A phenylalanine on a strand of the target, a GAF domain-containing protein from a Bacillota bacterium, offers a binder both an aromatic ring and a stretch of backbone for hydrogen bonding. Helices and loops surround it with a mixture of greasy, polar and basic residues. The binder is an 85-residue minibinder. All structures here are computed, and every change in binding is a prediction rather than a measurement.

Target sequence: MFMGRNLPWIKINDFLVGVGAERTVQGFCRSILNQISDLVPYDTSVAWFEMGPTRPVKLCDNLGVPAKWVTAHNNYYYKTAPAHADLNVKKATFSNYKLFQHTEYYQDFLHPLGVRYGAGIILHDLRGKTALALCLTDSKYNYGKDRRVASLLETIQPHLENYYSSLNLISKQSIDEFYLAELQEGCKTLSKREAEVAGLLC

Starting binder: SDDDYESVEYTLDASGVPEDSLLVPQEEMYDDDTLPLTVKALIDGRWVPVSEVTVPAPEDDEDIRASFKDNGDGTATLTVTWKKS

In the starting model, the binder's second strand (Leu23 to Asn-sized and larger neighbours up to Glu27) runs past target His102, Phe100, Leu99 and the Phe94–Asn96 strand. The following loop brings binder Met29 and Tyr30 to target Gly144 and Arg147. Binder Trp47 lies against the target's Ala81–Ala83 loop, and binder Asp61 and Glu62 reach target Tyr117 and Arg116. Each candidate is made from, and compared with, the best design so far, called the template. All swaps are in the binder.

E27N/G45L gives a predicted gain. Glu27, on the second strand, touches target Ser95 and Asn96 and hydrogen-bonds to the Asn96 backbone. The shorter, neutral Asn27 does the same and also meets target Leu99. Gly45, in a loop, only grazes target Pro53 and Thr54, whereas Leu45 rests against target Lys79, whose long aliphatic stem can suit a leucine. Elsewhere, binder Met29 reaches target Ala150, Tyr30 bonds to target Asn96, and the Glu62 backbone bonds to target Arg116. Either swap could be responsible, and both enter the template.

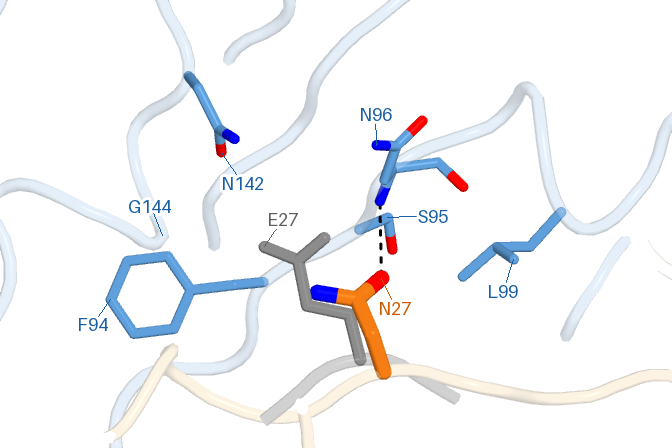
E27N near target Phe94, Ser95, Asn96 and Leu99, with the old side chain in gray, the new one in orange and target residues in blue. In every panel, a dashed line is a polar contact in that particular model; the text counts only contacts that most of the models share.

With Q26T, computed binding goes down. Gln26, on the second strand, hydrogen-bonds to target Ser95 and the backbone of Phe94. Thr26 trades these bonds for contact with target Phe100, and binder Glu62 loses its salt bridge to target Arg116. Threonine is probably too short to carry a polar group to the target's strand. Gln26 stays.

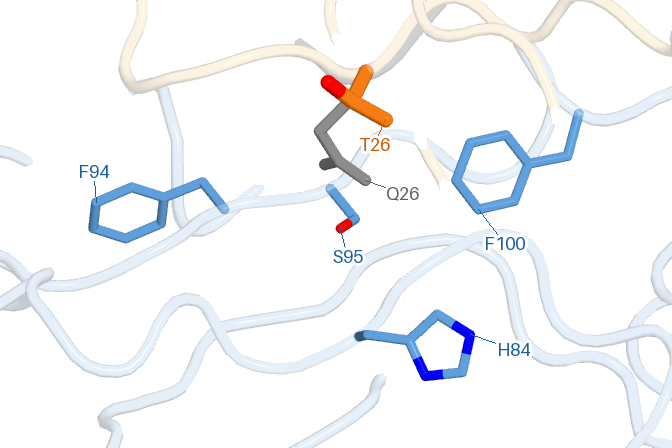
Q26T with target His84, Phe94, Ser95 and Phe100.

N27L/M29S is inferior by the score. Leu27 touches target Phe94 but gives up the contacts of Asn27, including the bond to the Asn96 backbone. Met29 spans target Phe94, Gly144, Asp146, Arg147 and Ala150, while the small Ser29 has no lasting partner. Binder Gln26 loses its bond to Phe94, and Tyr30 its bonds to target Asn96 and Gly144. A new Tyr30 contact with Phe94 and a salt bridge from binder Asp63 to target Lys98 apparently do not compensate. The swaps cannot be judged separately, and neither is kept.

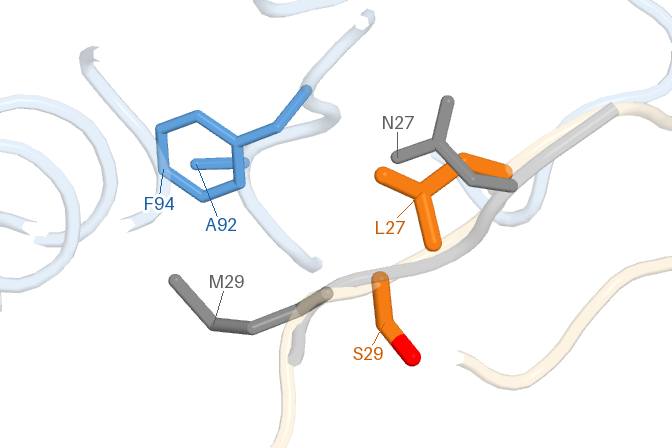
N27L/M29S near target Ala92 and Phe94, with the old binder overlaid on the new pose.

Q26K produces a large predicted loss. The calculation cannot place this binder reliably, so there are no new contacts to compare with the bonds from Gln26 to target Phe94 and Ser95. Lysine replaces a neutral amide with a positive charge, but whether that is the cause is unknown. The template is unchanged.

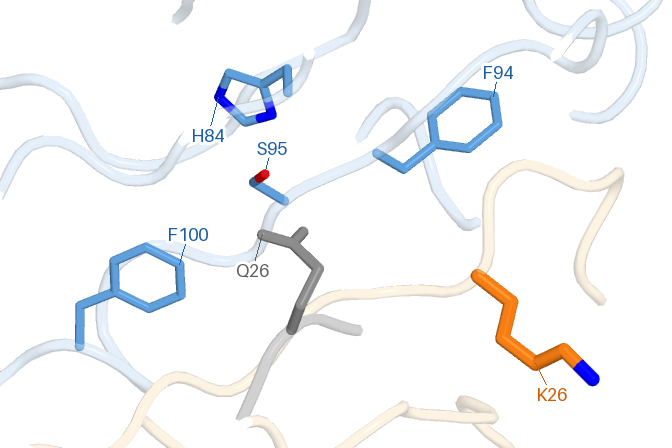
Q26K overlaid on the template's pose, with target His84, Phe94, Ser95 and Phe100.

The calculation strongly disfavors L35F/D44E. Neither Leu35, on the third strand, nor Asp44, in a loop, has a persistent target contact, yet the candidate yields no trustworthy complex. The contacts do not explain this, although an effect on the binder's own fold is conceivable. Both swaps are dropped.

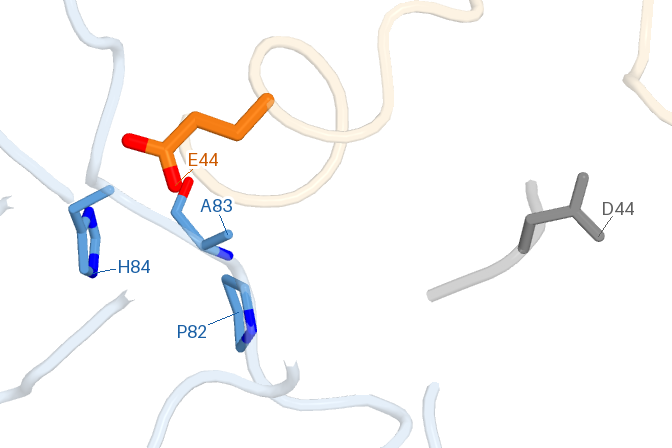
D44E overlaid on the template's pose, with target Pro82, Ala83 and His84.

For D32F/D44Y, predicted affinity is much lower. Both aspartates sit in loops without a stable target partner, and the aromatic version has no dependable binding geometry. Aspartate often supports turns and keeps a surface soluble, roles that aromatic rings may fill poorly, but the contacts supply no explanation. The aspartates remain.

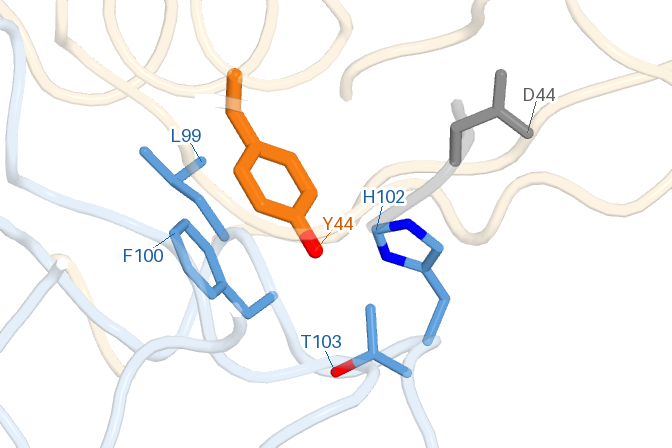
D44Y overlaid on the template's pose, with target Leu99, Phe100, His102 and Thr103.

L22D sends computed binding sharply down. Leu22, in the loop just before the second strand, leans on target Thr103, and with Asp22 the binder's placement becomes uncertain. A carboxylate is costly to strip of water and would plausibly be a poor substitute in this nonpolar contact. Leucine is retained.

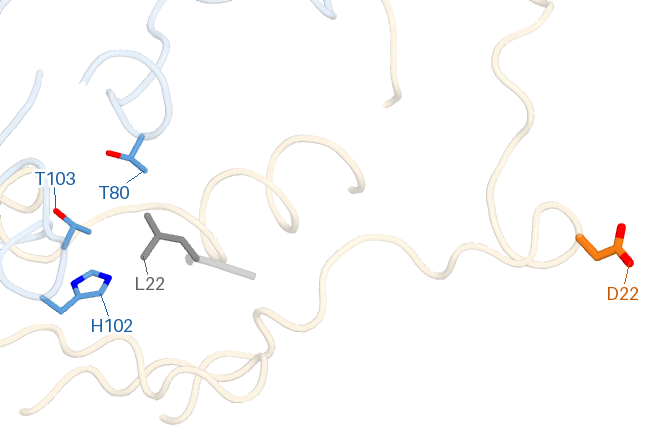
L22D overlaid on the template's pose, with target Thr80, His102 and Thr103.

Q26P is far inferior by the score. No convincing complex emerges. Proline has no polar side chain to bond with target Phe94 and Ser95 as Gln26 does, and its ring removes the backbone NH and may distort the binder's strand. The swap is discarded.

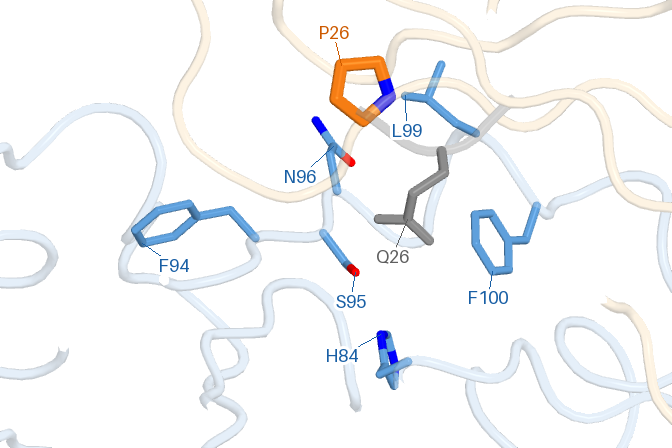
Q26P overlaid on the template's pose, with target His84, Phe94, Ser95, Asn96, Leu99 and Phe100.

A large predicted loss follows M29Y/F68Q. Tyr29 keeps methionine's contacts with target Phe94, Gly144 and Arg147 but misses Asp146 and Ala150. On the fifth strand, Phe68 lies against target His102, which Gln68 merely brushes. Binder Leu22, Val24 and Lys40 pick up contacts, but the bonds from Gln26 to target Phe94 and from Tyr30 to target Asn96 disappear. A rigid ring may fit position 29 less well than a flexible chain, or His102 may need its aromatic partner. The pair cannot distinguish these readings and is set aside.

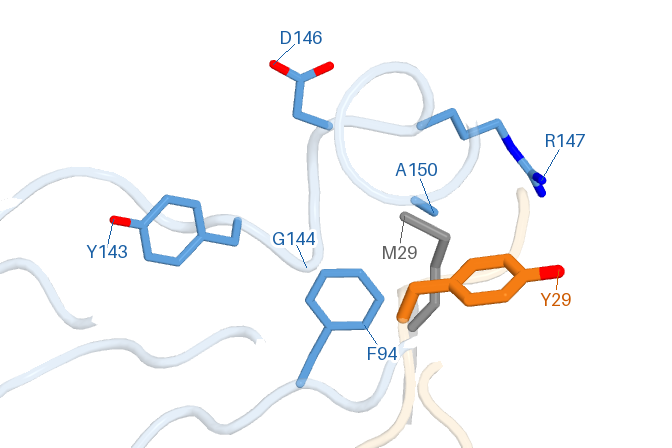
M29Y with target Phe94, Tyr143, Gly144, Asp146, Arg147 and Ala150.

K40L is favored by the calculation. In the template, Lys40 on the third strand makes only glancing contact with target Ala83, and Leu40 is similarly light against Ala83 and Ala85. So small a difference in contacts does not account for the result. Leucine may suit these nonpolar alanines better than a charged side chain does, or it may steady the binder's strand. Leu40 joins Asn27 and Leu45 in the template.

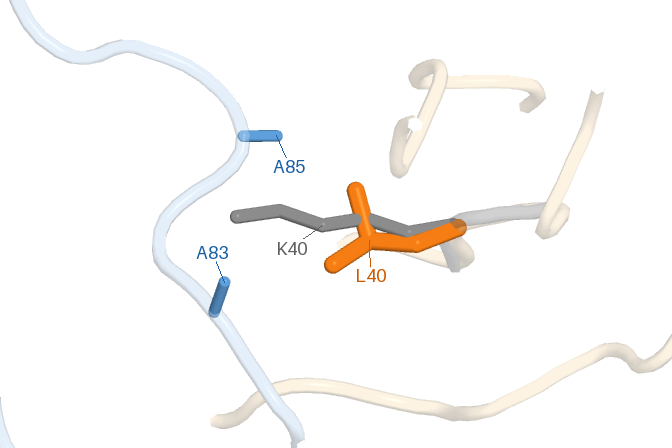
K40L with target Ala83 and Ala85.

Q26K, now on the Leu40 template, leaves predicted affinity essentially unchanged. Lys26 reproduces the hydrogen bonds to target Ser95 and the Phe94 backbone and adds contact with Phe100. Meanwhile, binder Leu42 and Leu45 lose touch with target Thr80 and Lys79. A long hydrogen-bond donor thus appears able to stand in for glutamine, so charge alone is unlikely to explain the earlier Q26K result. The difference may reflect the changed template or uncertainty in the prediction. Gln26 is kept.

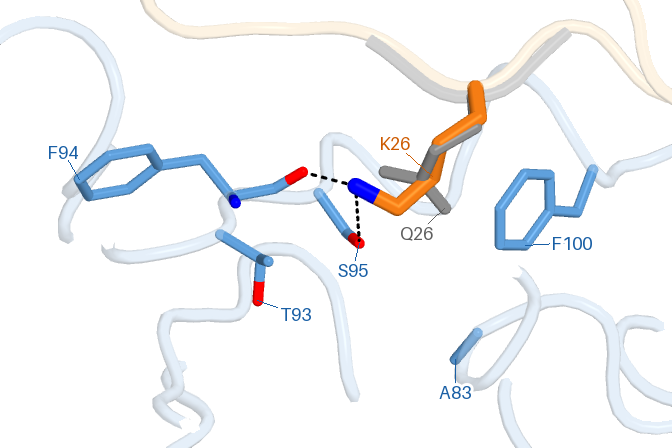
Q26K with target Ala83, Thr93, Phe94, Ser95 and Phe100.

With Y30R/E62L, computed binding falls steeply. Tyr30 normally hydrogen-bonds to target Asn96, lies along Asn142, Gly144 and Lys145, and pairs its backbone with that of Gly144. The backbone of Glu62, in another loop, bonds to target Lys98 and Arg116. The candidate cannot be positioned with confidence. It adds a positive charge and removes a negative one beside basic target residues, which may be unfavorable, as may the loss of the ring. Neither swap is carried forward.

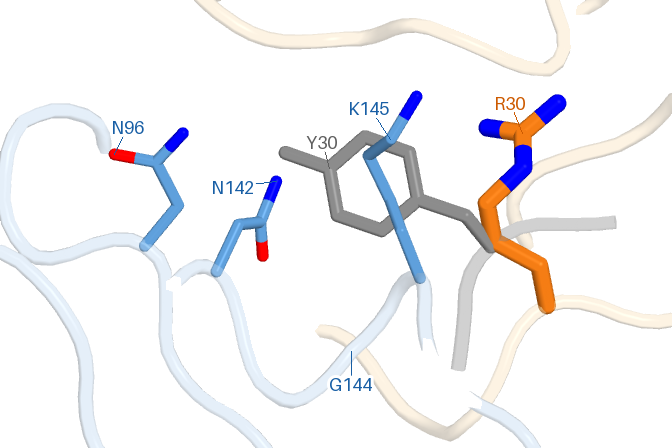
Y30R with target Asn96, Asn142, Gly144 and Lys145.

A66H is strongly disfavored by the calculation. Ala66, on the fifth strand, scarcely reaches target Leu99 and His102. His66 presses against Leu99, Gln101 and His102, and forms backbone hydrogen bonds with Gln101 and His102. Binder Glu59 and Ile64 also gain contacts. However, the binder's Leu23 backbone loses its bond to His102, and Gln26 lets go of target Phe94 and Ser95. The bulkier residue seems to win local contacts by displacing the second strand. Alanine stays.

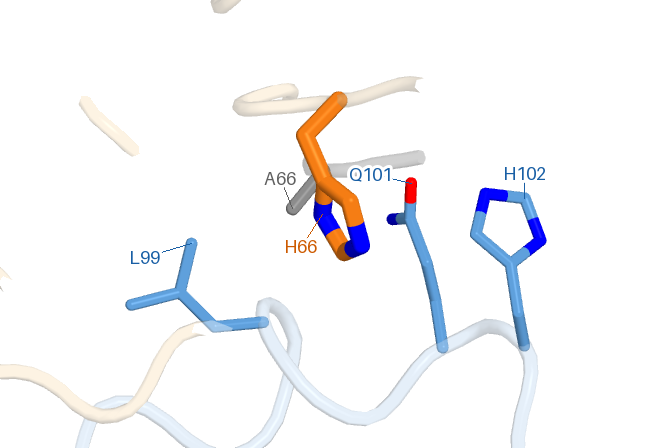
A66H with target Leu99, Gln101 and His102.

Predicted affinity is far lower for R65P. Arg65, also on the fifth strand, skims target Lys98, Leu99 and Gln101, and Pro65 skims only Gln101. More distant losses are the bonds from binder Gln26 to target Phe94 and Ser95, and the contact of binder Arg46 with target Pro53. Since arginine makes little direct contact, proline more likely acts by distorting the strand and shifting the binder. Arg65 is retained.

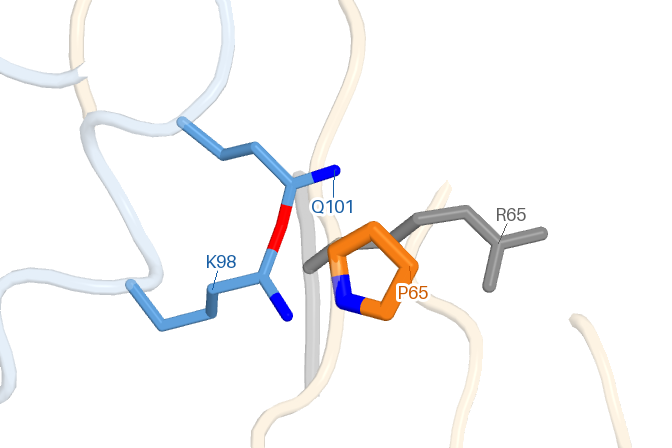
R65P with target Lys98 and Gln101.

L23N brings a large predicted loss. Leu23 hydrogen-bonds to target His102 through its backbone, whereas Asn23 has only faint contact with Pro82, His102 and Thr103. Binder Asn27 gains contact with target Phe94, but Leu22 leaves target Thr103, Pro25 leaves Leu99, and Gln26 loses its bond to Phe94. The leucine side chain may hold the second strand in shape, which would explain how a side-chain swap breaks a backbone bond. The template keeps Leu23.

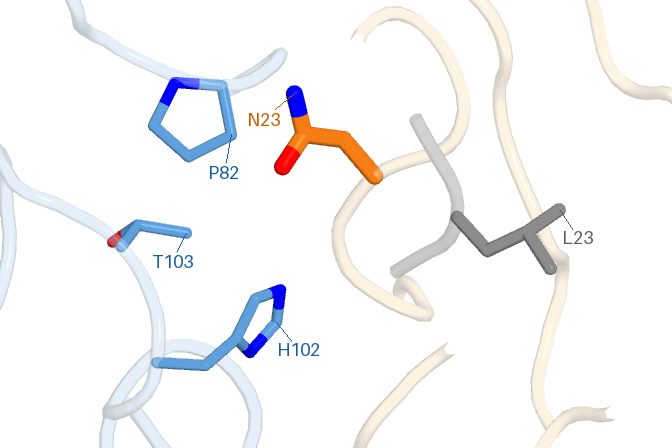
L23N with target Pro82, His102 and Thr103.

By the score, W47Y/E62D is inferior. Tyr47, on the fourth strand, covers target Ala81, Pro82 and Ala83 as Trp47 does, but its hydrogen bond goes to the backbone of Thr80 instead of Ala81. Asp62 keeps the backbone bond to target Lys98 and exchanges the one to Arg116 for a salt bridge. Both swaps are conservative, and the contacts do not show which is costly, although tryptophan's broader ring may fit the loop better. Neither is adopted.

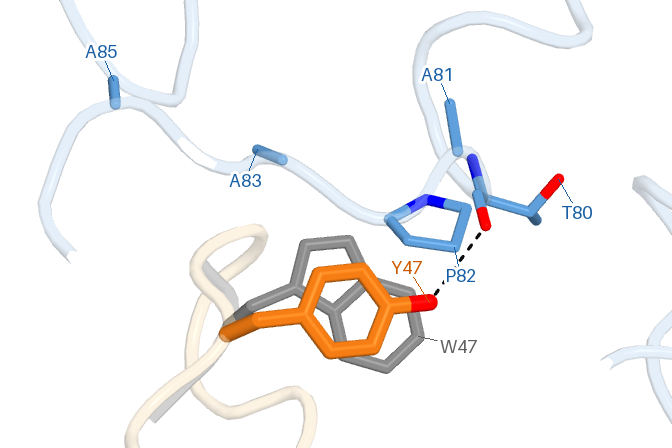
W47Y with target Thr80, Ala81, Pro82, Ala83 and Ala85.

The best design overall is E27N/K40L/G45L, which has a confidently modelled interface and higher predicted affinity than the starting binder.

Final binder: SDDDYESVEYTLDASGVPEDSLLVPQNEMYDDDTLPLTVLALIDLRWVPVSEVTVPAPEDDEDIRASFKDNGDGTATLTVTWKKS

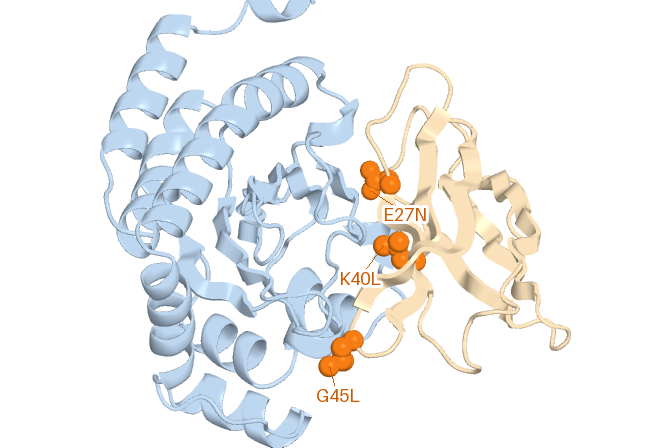
The final complex, with the target in pale blue, the binder in pale orange and side chains that differ from the start as orange spheres.

The predictions favor a binder that keeps its second strand seated between target His102 and the Phe94–Asn96 strand. That arrangement uses leucines at binder positions 22 and 23, Val24 and Pro25 against target Phe100 and Leu99, and a long hydrogen-bond donor at 26, most consistently glutamine. Every modelled complex that loses the bond from position 26 to the Phe94 backbone is disfavored. Asn27, flexible Met29 and aromatic Tyr30 extend the interface over target Asn96 and the Gly144 region, though their swaps are tested only in pairs.

On the flanks, the favored designs keep Trp47 against the target's Ala81–Ala83 loop, Phe68 against His102, and acidic residues at 61 and 62 near Arg116. Leucine is preferred to lysine at 40, the only predicted gain traced to a single swap, and Leu45 beside target Lys79 is favored together with Asn27. The calculations argue against aspartate at 22, asparagine at 23, threonine at 26, proline at 26 or 65, and histidine's bulk at 66. They also give no reason to treat the loop aspartates as free to change, or to accept extra contacts at the expense of the second strand's hydrogen bonds.